A nanobody against a Rhodobacterales methyltransferase small domain-containing protein

The binder covers a patch near the C-terminal end of the target sequence, made up of strands, adjoining loops and one side of a helix. This surface offers nonpolar side chains, exposed backbone and a glutamate. The target is a methyltransferase small domain-containing protein from Rhodobacterales, possibly just one domain of it, and the binder is a 125-residue nanobody. All structures and effects on binding described here are computed predictions, with nothing measured.

Target sequence: MNTAIRTLPDPETLVLSDKIKVPEAVTKDPIIGQELTVSEEVSAESWLTSILRSQDVIEIGCDVGRRAAYLSQVARRIVCTDTEAKRRTFAEQTIAMNRVCNTVVVDDLKPEDLALGDVLLLNSRRPISQKHLDAISDRPTRMIVVLGPLSKELARDILSAGYEYCSEFSRGAVFCAEAA

Starting nanobody: QVQLVETGGGLVQAGGSLRLSCAASGRTIEDYTMAWFRQAPGTEREFVALIGIYGFTKYADSVKGRFVISRDNDKNMAYLQMNSLKSEDTAIYYCGAVEGGNYKELVYPSAYDYWGQGTQVTVSS

Predicted starting complex, target first:
Amino acid sequence: MNTAIRTLPDPETLVLSDKIKVPEAVTKDPIIGQELTVSEEVSAESWLTSILRSQDVIEIGCDVGRRAAYLSQVARRIVCTDTEAKRRTFAEQTIAMNRVCNTVVVDDLKPEDLALGDVLLLNSRRPISQKHLDAISDRPTRMIVVLGPLSKELARDILSAGYEYCSEFSRGAVFCAEAA
Amino acid sequence: QVQLVETGGGLVQAGGSLRLSCAASGRTIEDYTMAWFRQAPGTEREFVALIGIYGFTKYADSVKGRFVISRDNDKNMAYLQMNSLKSEDTAIYYCGAVEGGNYKELVYPSAYDYWGQGTQVTVSS
Repeated sequence: MNTAIRTLPDPETLVLSDKIKVPEAVTKDPIIGQELTVSEEVSAESWLTSILRSQDVIEIGCDVGRRAAYLSQVARRIVCTDTEAKRRTFAEQTIAMNRVCNTVVVDDLKPEDLALGDVLLLNSRRPISQKHLDAISDRPTRMIVVLGPLSKELARDILSAGYEYCSEFSRGAVFCAEAA
Repeated sequence: QVQLVETGGGLVQAGGSLRLSCAASGRTIEDYTMAWFRQAPGTEREFVALIGIYGFTKYADSVKGRFVISRDNDKNMAYLQMNSLKSEDTAIYYCGAVEGGNYKELVYPSAYDYWGQGTQVTVSS
């Protein structure tokens, strides 16, 4: 059997762009702009893009939308939010200016809507509303990824919901739903 | 890139205690999973304990309740406090490091990229 005739290009070899543009108003904001410049570049660690490839992602703490725009290149779809309205407005602008088609920024992500995702991506460097933290107890997704600091309280809440601590990386802790 | 040096080994009576230290240089350990393994003559390197990037720990069943692993990222050090030592704890103890990974795989020596030269622990009866 000749498999060469049936071979298709491997889409995982596509080069990802790390040049995500943000609105000029972001860089000029006296607080948000300073935070952006001290933030490291989005290091698209192969572990994170590998985990999120073809997944439905819910991101809590989307900031100005840089990470979501970058991850949109590998995720099936992204729904993201942030507690701060100004950052959500910037995130919408970031998504639009980078011509991202599979990502939406929502103002009021309801706790029950976390279950629409395969992966819950928590940016712990941003405030996470209590309603979303409380919803973790329902095990809404098969996986939770925490980016940034992992407090003992957050770790306990995730583990108490029945997730297991399955992997760790320099910028992320990964919790997986137990196999049934 | 990361150099590891173990210290604190020695001769101790059964029931006694030792504290092993693993000093790292070259890079900070804050992004590394740190582990202790041990090897007695004629055996393969055996998992003892690990401490993850976020502070989660795992212990071999044979040392649970007697050994405590810890880390101090500011000093670039990992430690193994060994209490209630038994003669079967006699071995060369090695410190290992790796940039994270799957916890099921981190109990095997092959998961670790950097190793120290080891420090001998001898427990006399």

Numbering runs sequentially along each chain, without an antibody numbering scheme. At the start, the binder's CDR1 reaches target E168 and S170, its CDR2 spans the surface from L150 to F175, and its CDR3 forms backbone hydrogen bonds with C166 and E168. Each variant makes one edit to the binder and is compared with the working design, the best so far.

Variant 1. I53H replaces a CDR2 isoleucine that rests against target E168 and F169 and hydrogen-bonds to E168 through its backbone. By the model, the variant is less likely to bind. It cannot be placed on the target with confidence, so its contacts are unknown. A rigid, polar ring may fit poorly where a nonpolar chain sat.

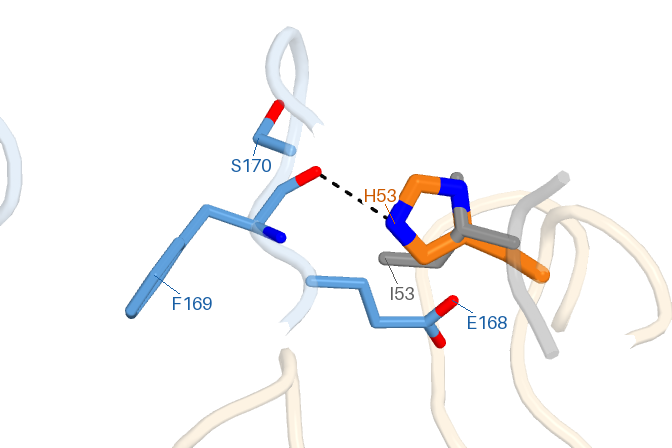
Binder edit I53H beside target E168, F169 and S170, with the old side chain gray, the new one orange and target residues blue. Here and below, any dashes link polar atoms that lie close in one sampled model; the text follows the consensus of the predictions, so the two can differ.

Variant 2. T33A shortens a CDR1 threonine that hydrogen-bonds to target E168. The result is superior by the score and becomes the working design. Alanine gives up the bond and only grazes E168. The hydroxyl may have contributed less than it cost to bury, or the smaller residue may give the glutamate room to settle.

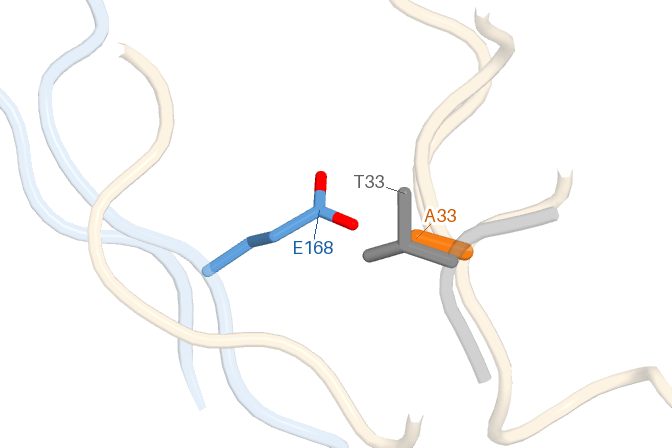
Edit T33A with target E168.

Variant 3. L106F changes a CDR3 leucine that just brushes target E168. The model rates this variant more likely to bind, and F106 joins A33 in the working design. The phenylalanine makes firm contact with E168, probably because its broader ring can cover the nonpolar stem of the glutamate.

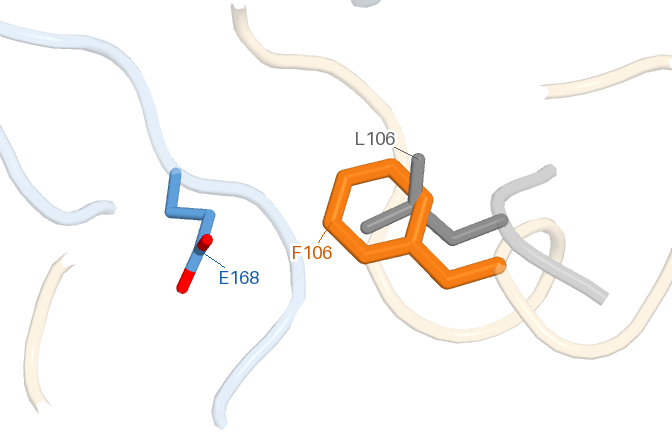
Edit L106F next to target E168.

Variant 4. A111W enlarges a CDR3 alanine that has no lasting contact with the target. The variant is inferior by the score, so alanine stays. Tryptophan finds no stable partner on the target either, and the contacts do not explain the decline.

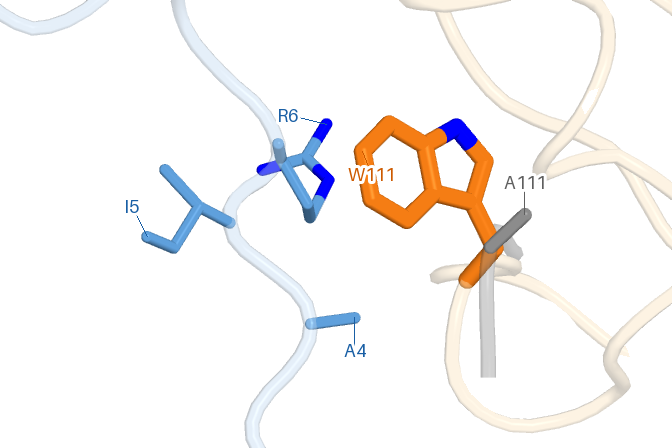
Edit A111W, shown with target A4, I5 and R6.

Variant 5. G100F adds a ring to a CDR3 glycine in marginal contact with target E168 and F169. Binding becomes far less likely, by the model, and the edit is dropped. No reliable complex emerges. There may be no room for the ring, or the loop may need a backbone shape that glycine adopts more easily.

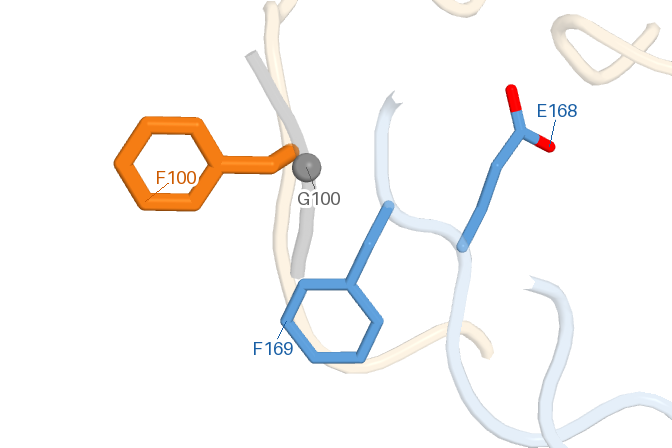
Edit G100F near target E168 and F169.

Variant 6. F56T replaces the CDR2 phenylalanine that lies against target L150, L159 and Y165. By the score, this is far inferior to the working design. Threonine keeps only Y165, and binder Y54 loses a hydrogen bond to the backbone of target S170. A short, polar side chain seems unable to span this hydrophobic patch.

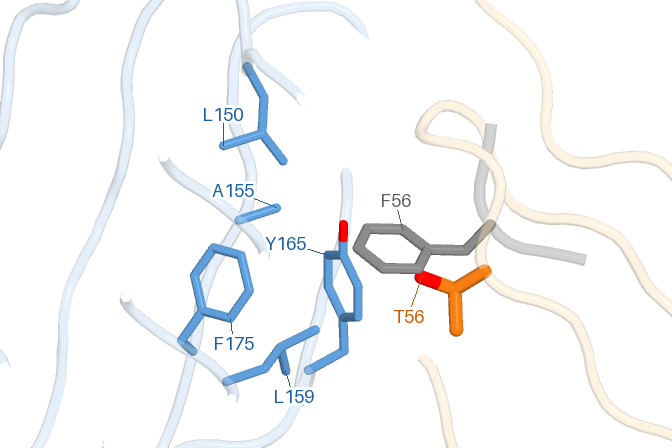
Edit F56T among target L150, A155, L159, Y165 and F175.

Variant 7. F56I puts isoleucine in place of the same ring, which touches target L150, L159 and Y165. The variant is less likely to bind, by the model, though the drop is smaller than with threonine. Isoleucine also reaches only Y165, while binder Y103 gains contact with target C166. Nonpolar character probably helps, but does not replace the reach of phenylalanine.

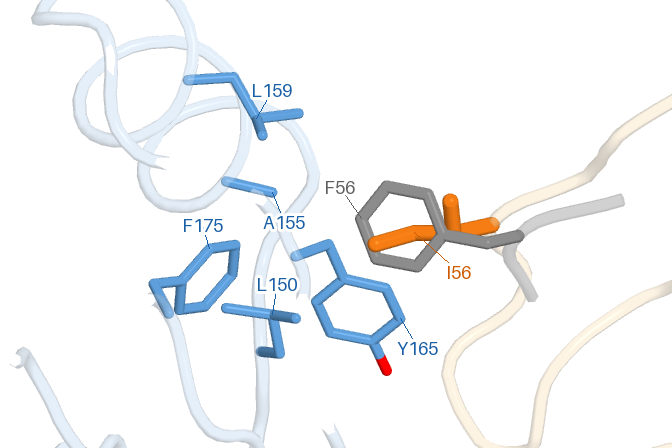
Edit F56I with target L150, A155, L159, Y165 and F175.

Variant 8. G101W alters the CDR3 glycine whose backbone hydrogen-bonds to the backbone of target E168. The score marks it as far inferior. Tryptophan keeps that bond and touches target Y165, C166, S167 and E168. Binder K58 gains a bond to the Y165 backbone, and binder Y103 meets C166. However, binder D31 loses target S170, I53 loses F169, and Y54 loses its bond to the F169 backbone. The added bulk appears to shift the binder, so the new contacts come at the expense of established ones.

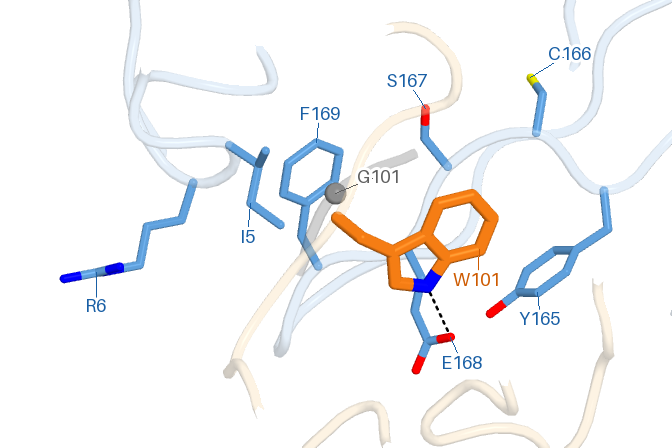
Edit G101W along target Y165, C166, S167, E168 and F169.

Variant 9. Y103F removes the hydroxyl from a CDR3 tyrosine that sits against target Y165 and forms a backbone-to-backbone hydrogen bond with C166. The model finds it about as likely to bind, and the working design keeps tyrosine. Phenylalanine preserves both interactions and also touches E168, suggesting that the hydroxyl contributes little.

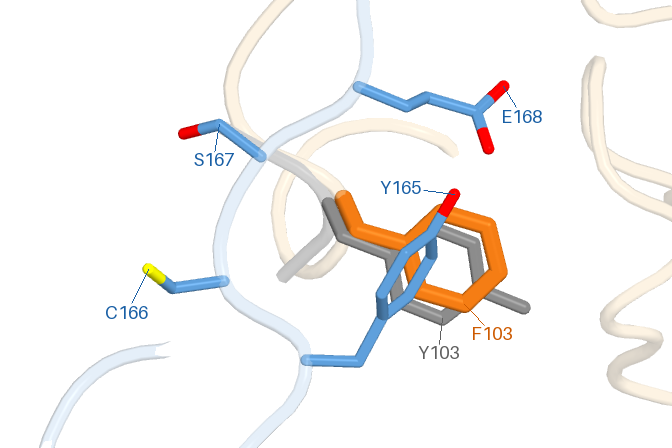
Edit Y103F beside target Y165, C166, S167 and E168.

Variant 10. I53G removes the CDR2 side chain that contacts target E168 and F169, at a position whose backbone also bonds to E168. This variant is far less likely to bind, by the model, and its placement is uncertain. Glycine presumably leaves a gap and loosens the loop. Together with the histidine result, this points to a need for nonpolar bulk.

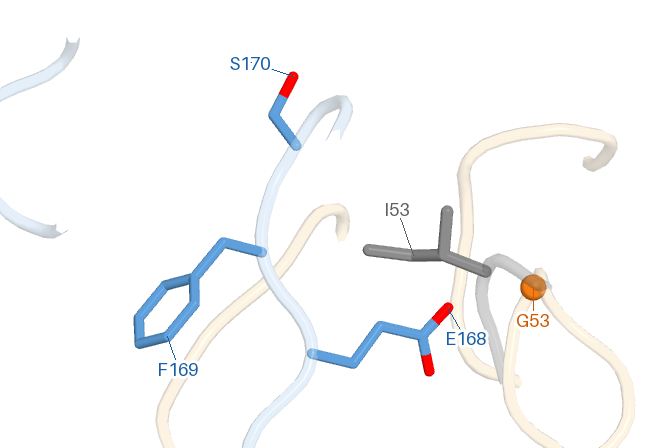
Edit I53G with target E168, F169 and S170.

Variant 11. D113N neutralizes a CDR3 aspartate that has no persistent target contact. The variant is level with the working design by the score and is not adopted. Asparagine does not engage the target either, so the charge here seems to matter little.

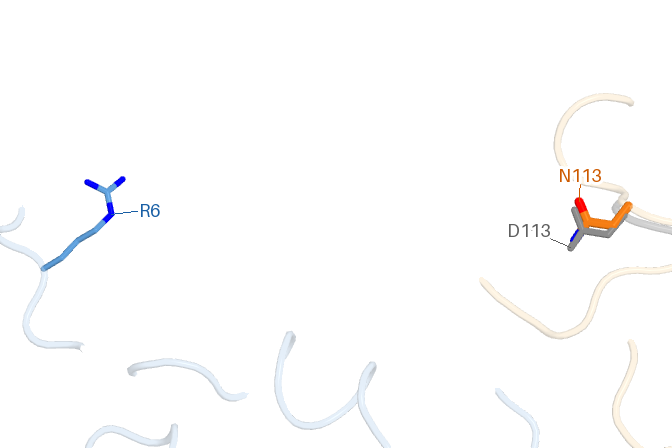
Edit D113N, shown with target R6.

Variant 12. D113Y swaps the same noncontacting aspartate for an aromatic residue. The modelled likelihood of binding is essentially unchanged, and aspartate stays. Tyrosine also forms no lasting contact, which fits a position outside the interface.

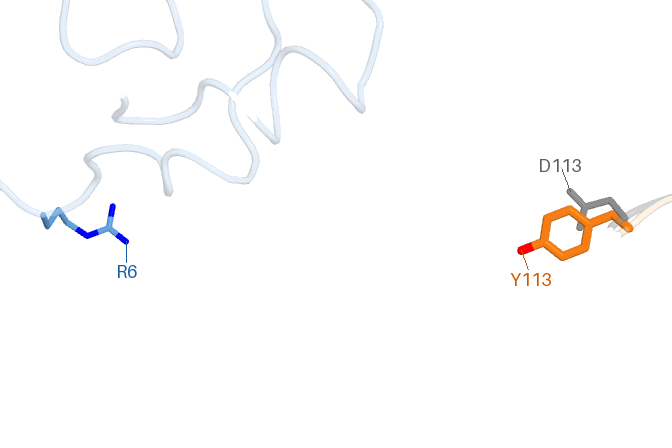
Edit D113Y, shown with target R6.

Variant 13. F56W enlarges the CDR2 ring that contacts target L150, L159 and Y165. The outcome is far inferior by the score. Tryptophan keeps Y165 and picks up A155 but loses both leucines, while binder Y103 gains target E168. All three replacements at position 56 lose those leucines, so the patch seems to need the particular size and shape of phenylalanine.

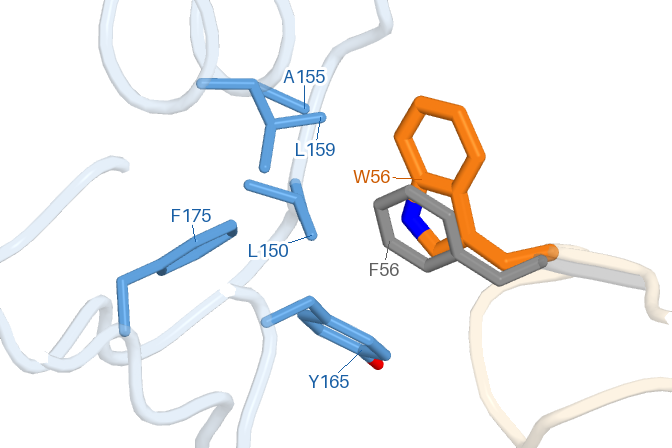
Edit F56W among target L150, A155, L159, Y165 and F175.

Variant 14. Y103W enlarges the CDR3 ring resting on target Y165, at the position whose backbone pairs with C166. By the model, the variant is more likely to bind, and W103 enters the working design alongside A33 and F106. Tryptophan retains the backbone bond and lies across Y165, C166 and E168. Since phenylalanine also reaches E168 without a gain, the benefit probably comes from broader coverage of the strand, including C166.

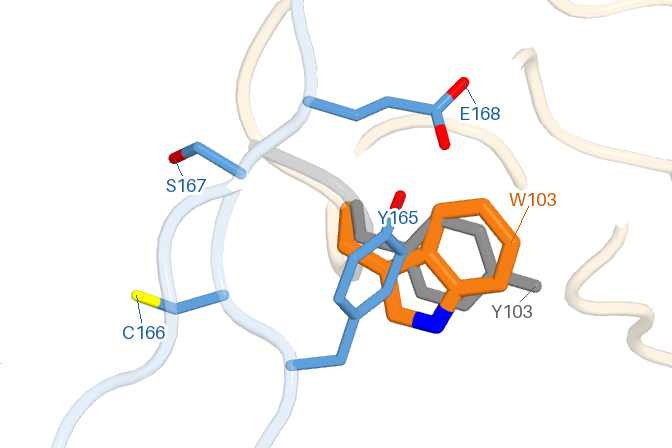
Edit Y103W beside target Y165, C166, S167 and E168.

Variant 15. G101L adds an aliphatic side chain to the CDR3 glycine that pairs with the backbone of target E168. It proves far inferior by the score. That bond survives, and binder E99 gains a backbone-to-backbone bond with target S170. Meanwhile, binder Y54 loses its bond to the S170 backbone, F56 loses target F175, and F106 loses E168. As with tryptophan at 101, making room for a side chain seems to disturb both CDR2 and other parts of the interface.

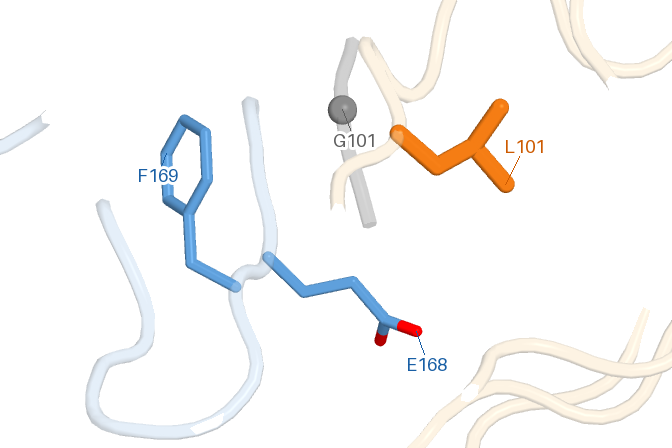
Edit G101L near target E168 and F169.

Variant 16. G101V places a smaller, branched residue at the same glycine, with its backbone bond to target E168. The model makes binding far less likely and gives no dependable binding geometry. Even valine may be too large for so close an approach to the strand, or the loop may depend on the flexibility of glycine.

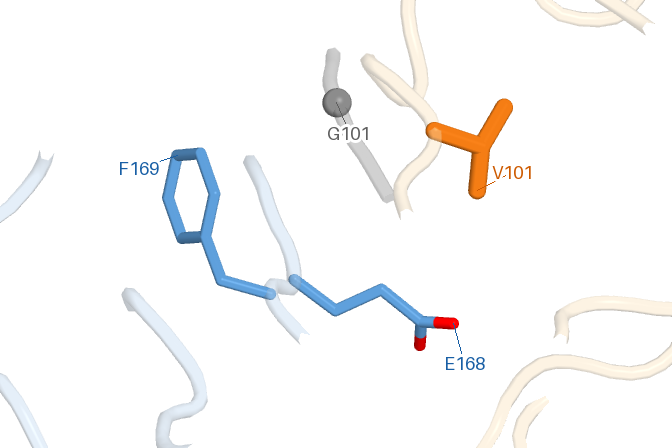
Edit G101V near target E168 and F169.

Variant 17. I53M exchanges the CDR2 isoleucine, which touches target E168 and F169 and bonds to E168 through its backbone, for an unbranched chain. The two designs are comparable by the score, and isoleucine is retained. Methionine keeps those interactions and adds target S170, though binder Y54 loses its bond to the S170 backbone. Unlike histidine or glycine, it appears to supply suitable nonpolar bulk.

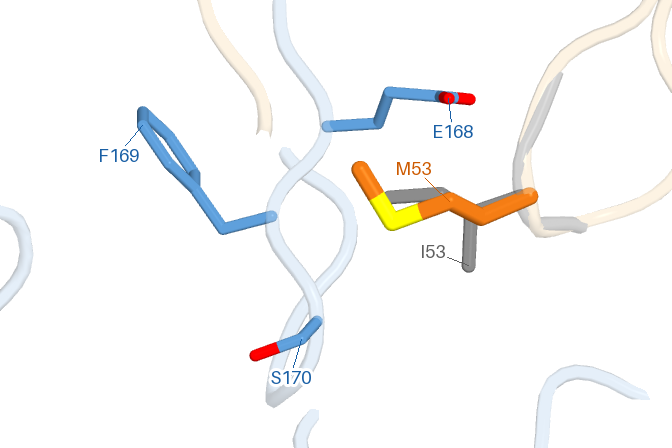
Edit I53M with target E168, F169 and S170.

Variant 18. Y54Q replaces a CDR2 tyrosine that contacts target L150, E168, G172 and A173 and hydrogen-bonds to the backbone of F169, S170 and G172. The variant is far less likely to bind, by the model. Glutamine still touches L150 and A173 and bonds to E168 through its own backbone, while binder I53 gains target S170. The tyrosine's hydrogen bonds are all gone, however. Its rigid ring probably both fills the site and holds the hydroxyl against the target's turn.

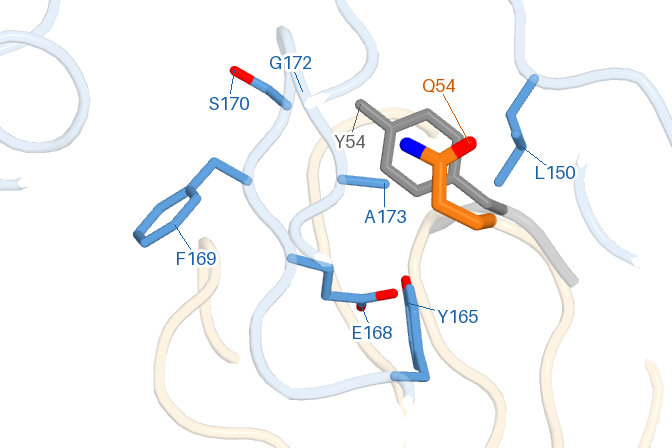
Edit Y54Q with target L150, E168, F169, S170, G172 and A173.

The best design overall is variant 14, carrying T33A, L106F and Y103W. It is far superior to the starting nanobody by the score, and its interface is predicted with confidence.

Final nanobody: QVQLVETGGGLVQAGGSLRLSCAASGRTIEDYAMAWFRQAPGTEREFVALIGIYGFTKYADSVKGRFVISRDNDKNMAYLQMNSLKSEDTAIYYCGAVEGGNWKEFVYPSAYDYWGQGTQVTVSS

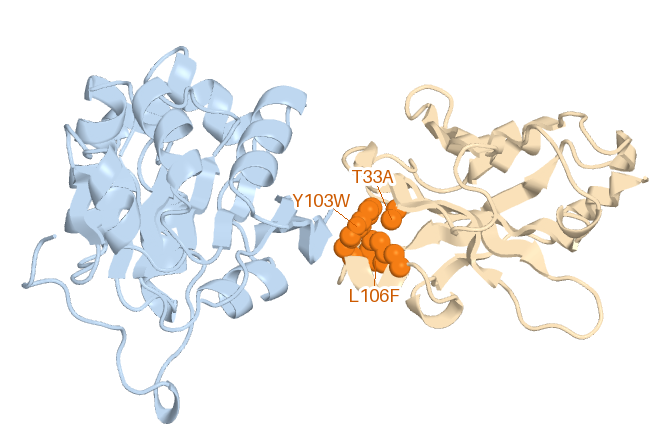
The whole final complex, with the target pale blue, the binder pale orange and side chains that differ from the start as orange spheres.

Against this target, the predictions favor a binder that surrounds E168 and pairs with the exposed backbone of its strand. In the binder's CDR2, they favor isoleucine or methionine at 53 against target E168 and F169, and tyrosine at 54 to bond with the turn from F169 to G172. Phenylalanine suits position 56, over target L150, L159, Y165 and F175. In CDR3, they favor glycine at 100 and 101, tryptophan at 103 across target Y165, C166 and E168, and phenylalanine at 106 against E168. In CDR1, alanine is preferred to threonine at 33, and D31 retains its contact with target S170.

The predictions argue against bulk at binder positions 100, 101 and 111, histidine or glycine at 53, glutamine at 54, and either smaller or larger residues at 56. Position 113 is indifferent to the edits tried. Extra contacts alone are a poor guide: the larger side chains that the model favors extend the interface while preserving the CDR2 contacts and the backbone pairing.